# Designing a minibinder against translation elongation factor P

The target is translation elongation factor P from Actinomycetota: MRTEARKMQFLYADGTDAHFMDSQTYDQLAVPETALAEALKYIRPNEDVDMLYIDDQPSDVQLPASVELEVTQTEPGVRGDTASGGGNKPATVETGATVNVPLFVNIGDRIKVDTRSGSYMSRA

The starting binder is: SIRAALRAFFRYYARFRRALADYRDGEDDSGGALRRAFDDFYFSYRRLRRVIRANPDDPLGRRYKDYIREIFRRIRALYRAA

A model of the two together, with the target as the first chain:
Amino acid sequence: MRTEARKMQFLYADGTDAHFMDSQTYDQLAVPETALAEALKYIRPNEDVDMLYIDDQPSDVQLPASVELEVTQTEPGVRGDTASGGGNKPATVETGATVNVPLFVNIGDRIKVDTRSGSYMSRA
Amino acid sequence: SIRAALRAFFRYYARFRRALADYRDGEDDSGGALRRAFDDFYFSYRRLRRVIRANPDDPLGRRYKDYIREIFRRIRALYRAA
């Protein structure tokens, strides 16, 4: 079994396939979105990723431990909120994923998200 | 369709990226191949923009309209710097 990582640039997802470009050869690769559904929550368009190949087949995307994402939709925040026990609310981020965030988070905020758990870590 | 125009846009994007690398490696002494690749990419961008504007309710166009504009601006800057 041979393994290697290739640097790929995420281009776009069209609802069926996620499309990547090899950063060295500029060849394009289409991978079913279902195969990468969790990873795609944390990859911004135009972002470089390491694509893991096993026996010359794309297998998985290697992600950093955390990623900064912009909030694109959420309910208005509560001004002056503290960590003392506000609730959480769902927020949609720029990748289309939903992240539960503290009530003080607003549209346009950048947040740090743990790529393994999908959890809000902090404002960035 | 937007899907077809988006695919074409990114194919010409990749072709431009390859042409730029070849130019920087000295494999395109006159810059003619780079210029042709940029022109093709430019027309693909204009076509994609036209199709998105003609289909304002299509979610794929809404998702990518700002992103393709940013890519175009970056590629234009790379071309001008070359």
């Amino acid at each position: 079994m041979r393994t290697e990582a290739r640097k790929m640039q995420f281009l776009y997802a069209d609802g069926t396939d996620a499309h990547f470009m090899d950063s060295q050869t500029y060849d394009q690769l289409a991978v079913p979105e279902t195969a990468l559904a969790e990873a795609l929550k944390y990859i911004r368009p135009n972002e470089d990723v390491d694509m893991l190949y096993i026996d010359d087949q794309p297998s998985d995307v290697q992600l950093p431990a955390s990623v900064e994402l912009e909030v694109t939709q959420t309910e208005p925040g509560v001004r002056g909120d503290t960590a003392s026990g506000g609730g959480n609310k769902p927020a949609t981020v720029e990748t289309g994923a939903t992240v539960n965030v503290p009530l003080f988070v607003n549209i346009g905020d950048r947040i740090k998200v743990d790529t393994r758990s999908g959890s809000y870590m902090s404002r960035a | 369709s937007i899907r077809a125009a988006l695919r074409a846009f990114f194919r010409y994007y990749a072709r431009f990226r390859r042409a730029l690398a070849d130019y920087r490696d000295g494999e395109d002494d006159s810059g003619g191949a780079l210029r042709r690749a940029f022109d093709d990419f430019y027309f693909s961008y204009r076509r994609l923009r036209r199709v998105i504007r003609a289909n304002p309710d299509d979610p794929l166009g809404r998702r990518y309209k700002d992103y393709i504009r940013e890519i175009f601006r970056r590629i234009r800057a790379l071309y001008r710097a070359a």

All structures and outcomes here are computed, and none has been confirmed by experiment.

## Helix 1 and the surface around target Y26 and Y12

Binder R18 hydrogen-bonds to the target's T25 backbone and pairs with its D27, while both R18 and A21 rest against target Y26. How does a variant with R to V at position 18 and A to Y at position 21 compare with the start?

Its predicted affinity falls short, so the start remains the incumbent, the design to beat. V18 keeps only target Y26, which Y21 merely grazes. Losing a positive charge near target D27 may outweigh new contacts made by helix 3.

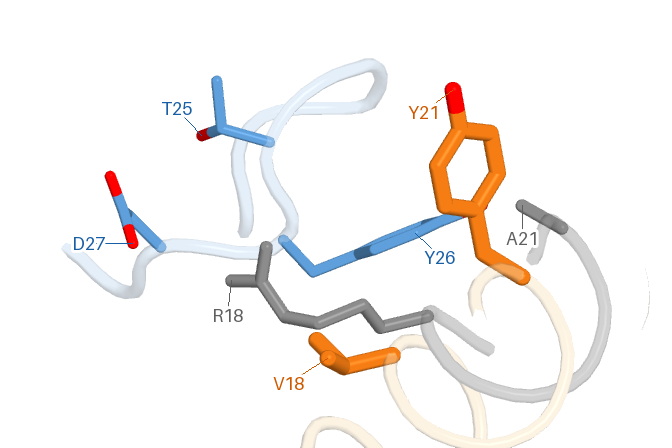
R to V at position 18 and A to Y at position 21 beside target T25, Y26 and D27, with old side chains gray, new ones orange and target residues blue. Dashes in these pictures mark polar contacts in a single prediction; only those that persist from model to model count as bonds in the text.

Binder L6 lies against target Y12, R18 pairs with target D27, and Y67 engages target L11, P45 and N46. What do L to G at position 6, R to K at position 18 and Y to L at position 67 do to binding?

They severely impair predicted binding and are dropped. No reliable pose emerges, so contacts cannot assign blame.

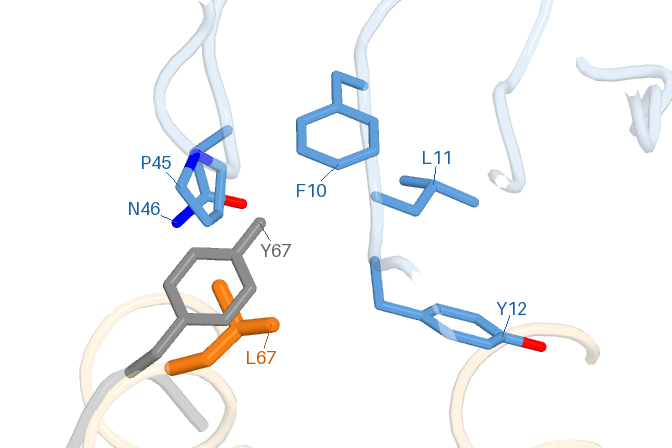
Y to L at position 67 near target L11, P45 and N46.

Binder F10 covers target L11 and Y12, A14 skims target M21, Y26 and Q28, and R18 spans target T25 to D27. Do F to M at position 10, A to G at position 14 and R to K at position 18 improve, impair or maintain binding?

They are predicted to improve it, and all three enter the incumbent. M10 and G14 keep the old contacts, while K18 retains only target Y26. Flexible methionine may fit better, but the contacts do not explain the gain.

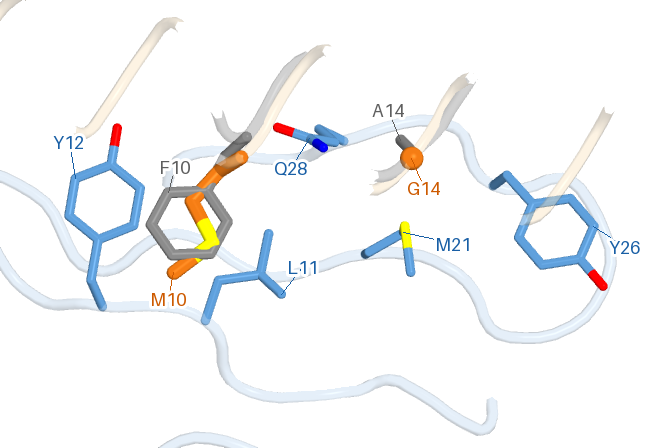
F to M at position 10 and A to G at position 14 among target L11, Y12, M21, Y26 and Q28.

## Both helices around target Y12 to D14

Binder L6 meets target Y12, and L60 brushes target A13 and D14. How does a variant with L to I at position 6 and L to E at position 60 compare?

Its predicted affinity falls far short. I6 still meets target Y12, but E60 finds no steady partner and binder R3 loses its salt bridge to target D14. The added carboxylate may repel that aspartate.

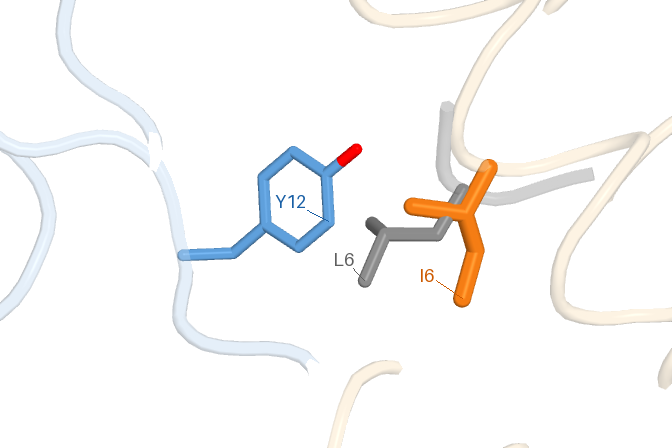
L to I at position 6 beside target Y12.

Binder L6 and Y64 share target Y12, and Y64 also touches target P45 and hydrogen-bonds to the target's A13 backbone. What follows from L to M at position 6 and Y to D at position 64?

Modelled binding is impaired. M6 keeps its contact, but D64 has no lasting one. Aspartate probably cannot replace the ring's broad surface, despite contacts gained by binder R17 and R63.

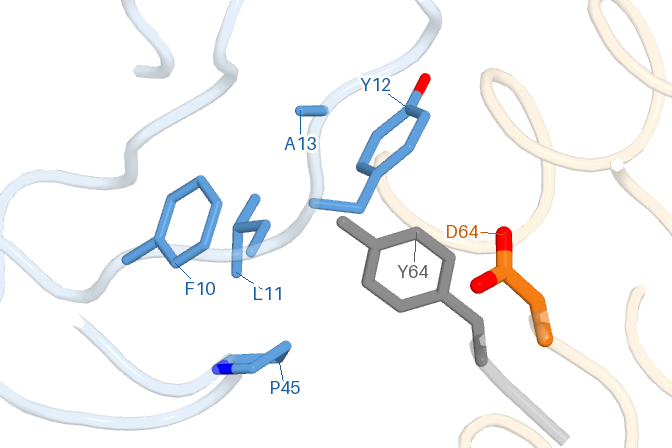
Y to D at position 64 near target Y12, A13 and P45.

Binder R3 pairs with target D14, K18 leans on target Y26, and R63 hydrogen-bonds to the target's T95 backbone. Do R to N at position 3, K to E at position 18 and R to H at position 63 help or hurt?

They are expected to impair binding greatly, and the binder cannot be placed reliably. Removing three positive charges near the target's acidic D14, D27 and E94 is a plausible cause.

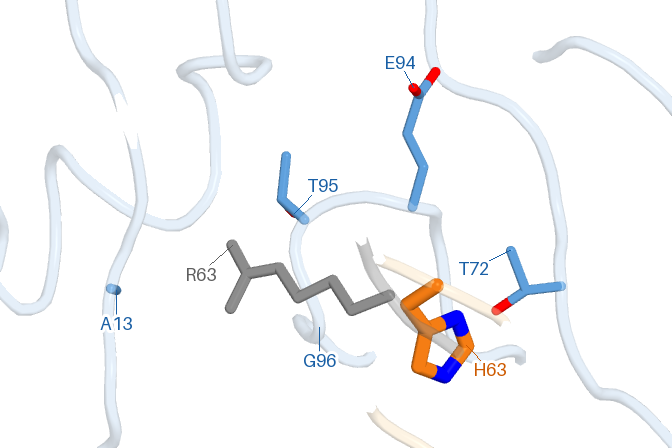
R to H at position 63, overlaid on the earlier pose near target E94 and T95.

Binder G14 sits lightly by target M21, Y26 and Q28, while Y67 now touches target P45 and hydrogen-bonds to target E94. How does a variant with G to N at position 14 and Y to W at position 67 compare?

It falls far below the incumbent in computed affinity, without a dependable pose. Both edits add bulk, so crowding is possible at either site.

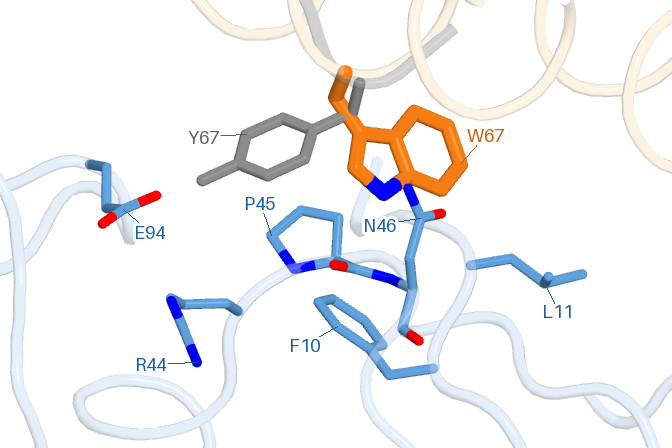
Y to W at position 67, overlaid on the earlier pose near target P45, N46 and E94.

## Helix 1 along target D14, Y12 and Q9

Binder R3 holds target D14 through a salt bridge and a bond to its backbone, while R7 grazes target Y12. What do R to S at position 3 and R to Q at position 7 do?

They leave predicted binding about unchanged and are not kept. S3 only brushes target D14, and Q7 stays peripheral, suggesting that this salt bridge is dispensable.

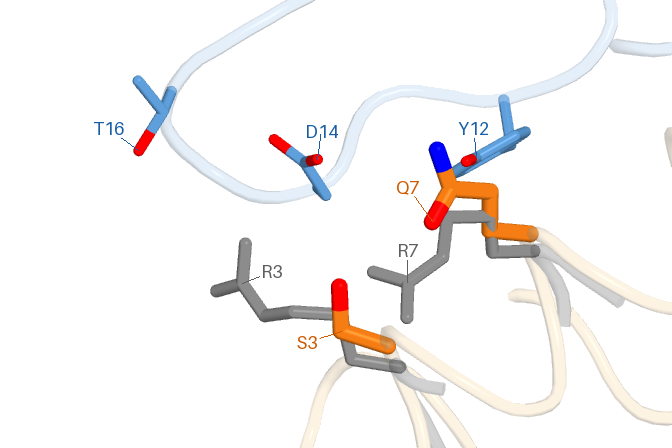
R to S at position 3 and R to Q at position 7 near target Y12, D14 and T16.

With binder R3 and R7 as before, R17 hydrogen-bonds to target Q9 and lies against target Y26. Do R to Y at position 3, R to K at position 7 and R to N at position 17 improve, impair or maintain binding?

They roughly maintain modelled binding, and the incumbent stays. Y3 hydrogen-bonds to target D14, K7 skims target Y12, and N17 keeps target Y26, though binder A21 loses it. The arginine's bond to target Q9 appears optional.

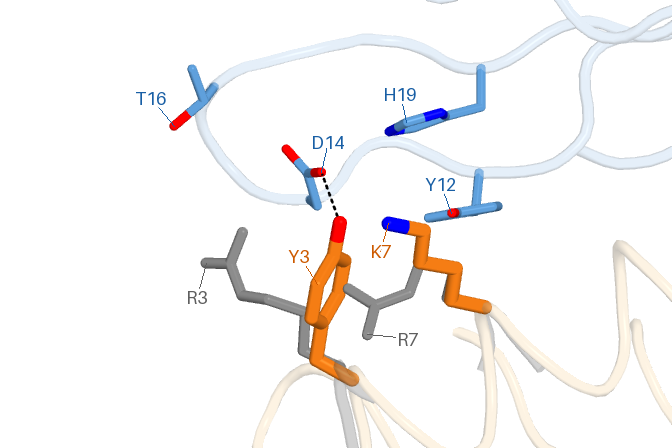
R to Y at position 3 and R to K at position 7 near target Y12 and D14.

Binder Y13 nestles against target Q9, L11 and M21, hydrogen-bonding to the glutamine, whereas R7 hardly reaches target Y12. How does a variant with R to E at position 7 and Y to S at position 13 compare?

Its predicted affinity is far lower. E7 remains marginal, S13 has no stable contact, and binder A21 leaves target Y26. Serine is probably too short to cover this largely nonpolar patch, although the charge reversal may contribute.

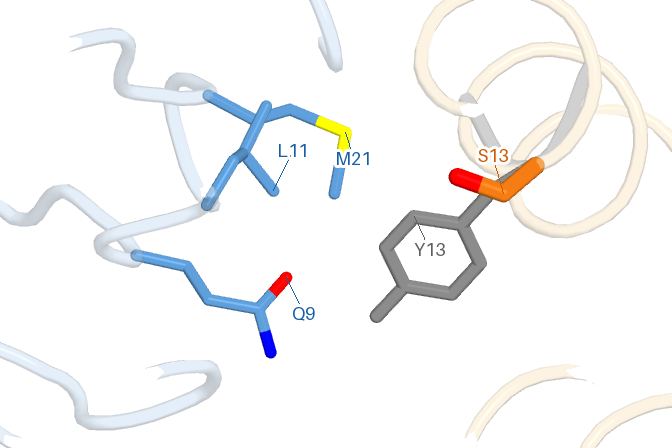
Y to S at position 13 beside target Q9, L11 and M21.

Binder M10 covers target L11 and Y12, R17 meets target Q9 and Y26, and Y64 spans target Y12, A13 and P45. What comes of M to R at position 10, R to Y at position 17 and Y to H at position 64?

Computed binding is badly impaired, with no trustworthy pose. Placing a charge against target L11 may be costly, but no edit is isolated.

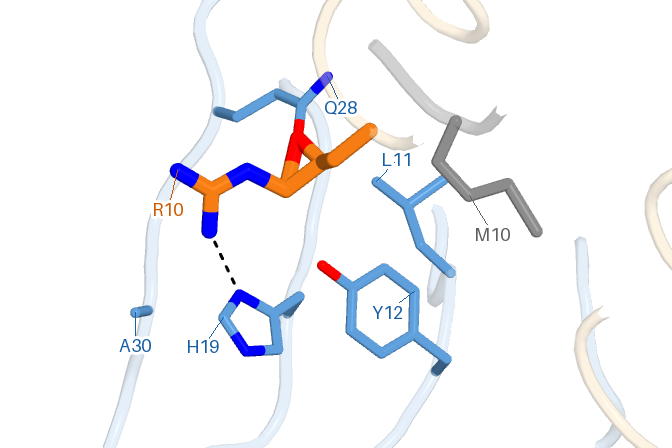
M to R at position 10 near target L11, Y12 and Q28.

Beside binder M10 on target L11 and Y12, R11 brushes target Q28 and K18 touches target Y26. Do M to E at position 10, R to I at position 11 and K to R at position 18 help or hurt?

They are predicted to impair binding greatly, and the pose is again uncertain. Since the start accommodates R18, suspicion falls more on the other edits, especially another charge at position 10.

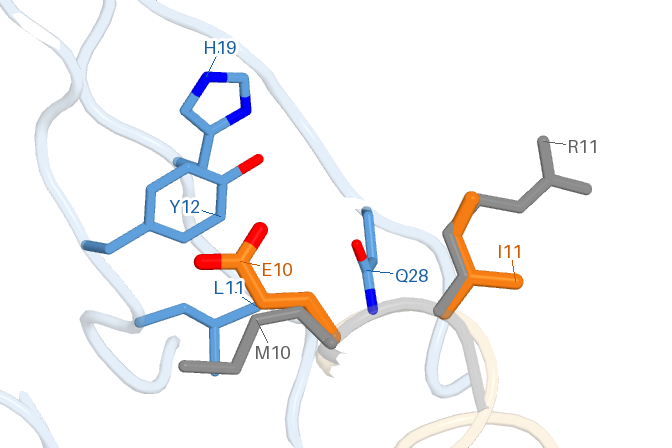
M to E at position 10 and R to I at position 11, overlaid on the earlier pose near target L11, Y12 and Q28.

## Helix 3 around target A13, P45 and T95

Binder G14 lies near target M21, Y26 and Q28, and Y64 bonds to the target's A13 backbone while touching its Y12 and P45. How does a variant with G to S at position 14 and Y to F at position 64 compare?

It falls short in predicted affinity. S14 gains packing against target M21 and a hydrogen bond to target Q28, but F64 keeps only target Y12. The missing hydroxyl may be what positions the ring.

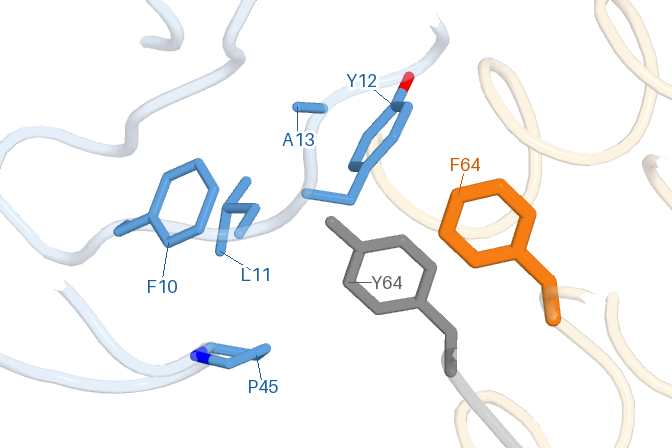
Y to F at position 64 beside target Y12, A13 and P45.

Binder L6 touches target Y12, and R63 bonds to the target's T95 backbone. What do L to T at position 6 and R to Q at position 63 do?

They impair modelled binding. T6 keeps its partner and binder Y67 gains target L11, but Q63 only grazes target A13. Glutamine may lack the reach for target T95, and threonine generally suits helices less than leucine.

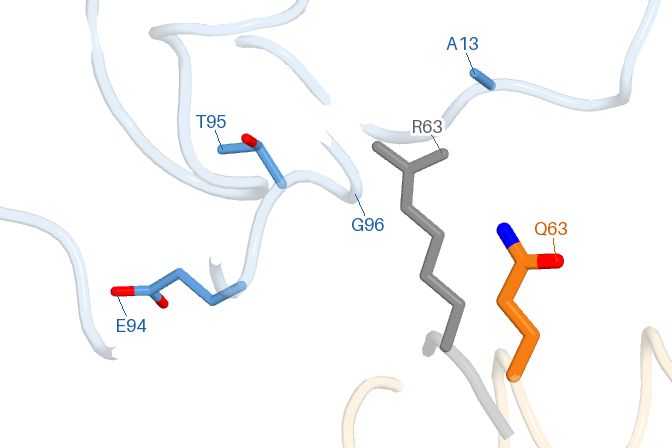
R to Q at position 63 near target A13, E94 and T95.

Binder Y13 engages target Q9, L11 and M21, and Y67 meets target P45 and E94. Do Y to H at position 13 and Y to F at position 67 improve, impair or maintain binding?

They are expected to impair it. H13 scarcely reaches its patch, F67 retains only target P45, and binder A21 loses target Y26. The smaller ring at position 13 plausibly contributes.

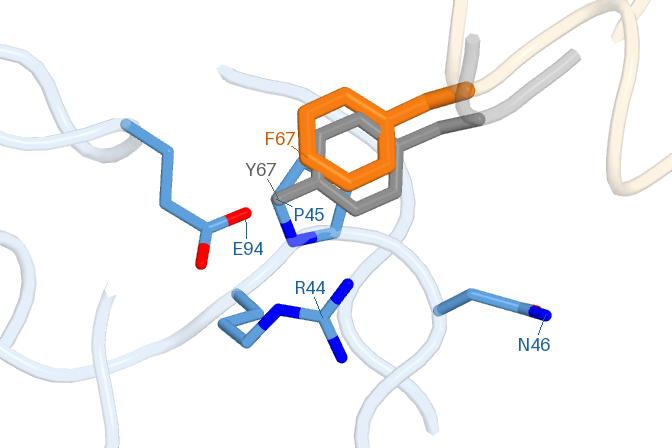
Y to F at position 67 near target P45, N46 and E94.

Binder R63 and Y67 hydrogen-bond to target T95 and E94, respectively. How does a variant with R to N at position 63 and Y to F at position 67 compare?

It trails the incumbent in computed affinity. F67 touches target P45 and bonds through its backbone to target N46, but N63 has no steady partner, again suggesting that length matters there.

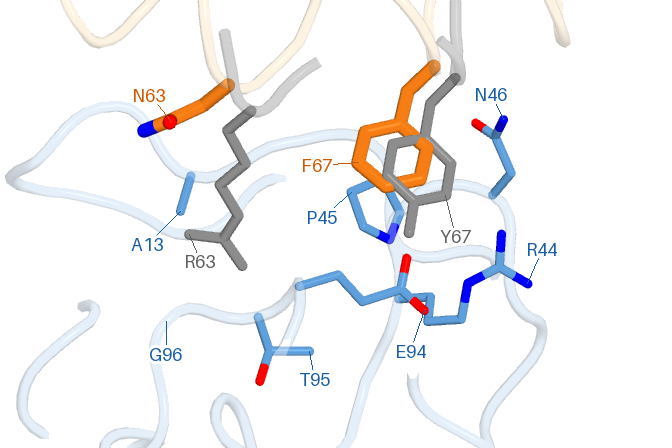
Y to F at position 67 and R to N at position 63 near target P45, N46, E94 and T95.

Binder R11 skims target Q28, and Y67 contacts target P45 and E94. What follows from R to V at position 11 and Y to F at position 67?

Predicted binding is impaired. V11 still skims target Q28, while F67 loses target E94 but lies against target L11, P45 and N46. Phenylalanine's repeated appearance in weaker variants suggests a poor fit, though it is never tested alone.

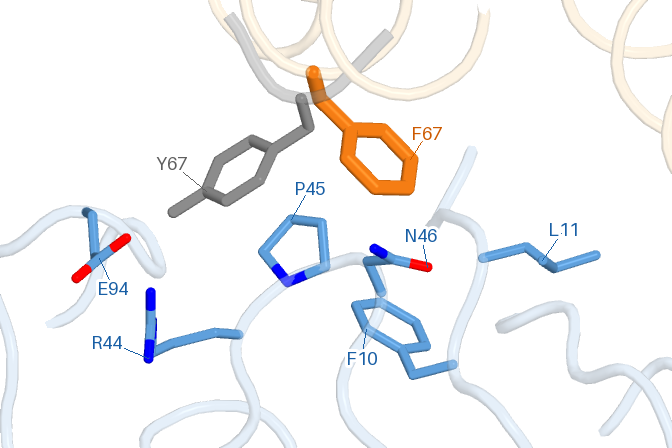
Y to F at position 67 among target L11, P45, N46 and E94.

Binder L6 rests on target Y12, and L60 brushes target A13 and D14. Do L to E at position 6 and L to Y at position 60 help or hurt?

They are predicted to impair binding severely, leaving no reliable pose. A carboxylate against the target's Y12 ring or extra bulk beside its D14 could be responsible.

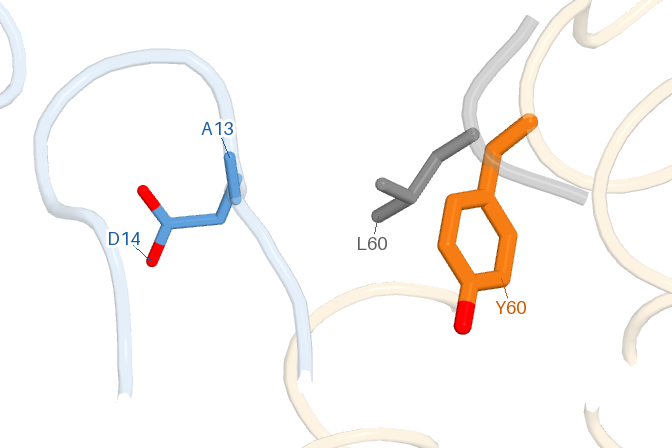
L to Y at position 60, overlaid on the earlier pose near target A13 and D14.

Binder R7 grazes target Y12, while Y67 touches target P45 and hydrogen-bonds to target E94. How does a variant with R to S at position 7 and Y to S at position 67 compare?

It outperforms the incumbent in predicted affinity, and both edits are kept. S7 stays marginal, while S67 retains target P45 and bonds through its backbone to target N46. Binder A21 loses target Y26, but R17 gains a hydrogen bond to it, and K18 forms a salt bridge with target D27. Smaller side chains may let the helices settle differently, and the bond to target E94 appears unnecessary.

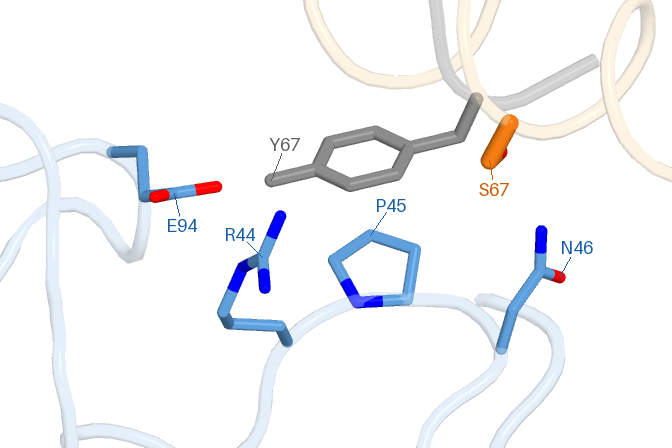
Y to S at position 67 near target P45, N46 and E94.

## The whole interface

The best design, predicted to bind far better than the start, is: SIRAALSAFMRYYGRFRKALADYRDGEDDSGGALRRAFDDFYFSYRRLRRVIRANPDDPLGRRYKDSIREIFRRIRALYRAA

It carries R to S at position 7, F to M at position 10, A to G at position 14, R to K at position 18 and Y to S at position 67. Its interface is modelled with confidence.

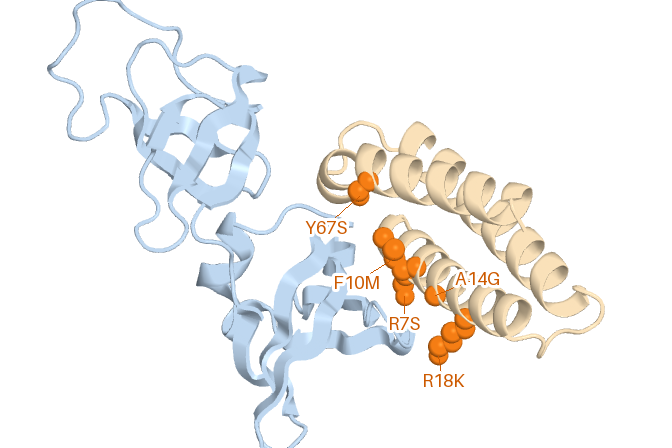
The final complex, with the target pale blue, the binder pale orange and side chains that differ from the start as orange spheres.

On binder helix 1, the predictions favor nonpolar L6 and M10 over the target's L11 and Y12 patch, and tyrosine at position 13 against target Q9, L11 and M21. R17 and a positive side chain at position 18 suit target Y26 and D27. Positions 3 and 7 appear more forgiving.

On helix 3, they favor a long arginine at position 63 to reach the target's T95 backbone, and tyrosine at position 64, offering a ring to target Y12 and P45 and a hydroxyl to the target's A13 backbone. Small S67 fits beside target P45 and joins binder E70 and I71 around target N46.

The predictions disfavor charge at position 10, acidic residues at positions 6, 18, 60 and 64, smaller side chains at 13 and 63, and leucine, phenylalanine or tryptophan at 67. Because every variant combines edits, each of these preferences remains an inference.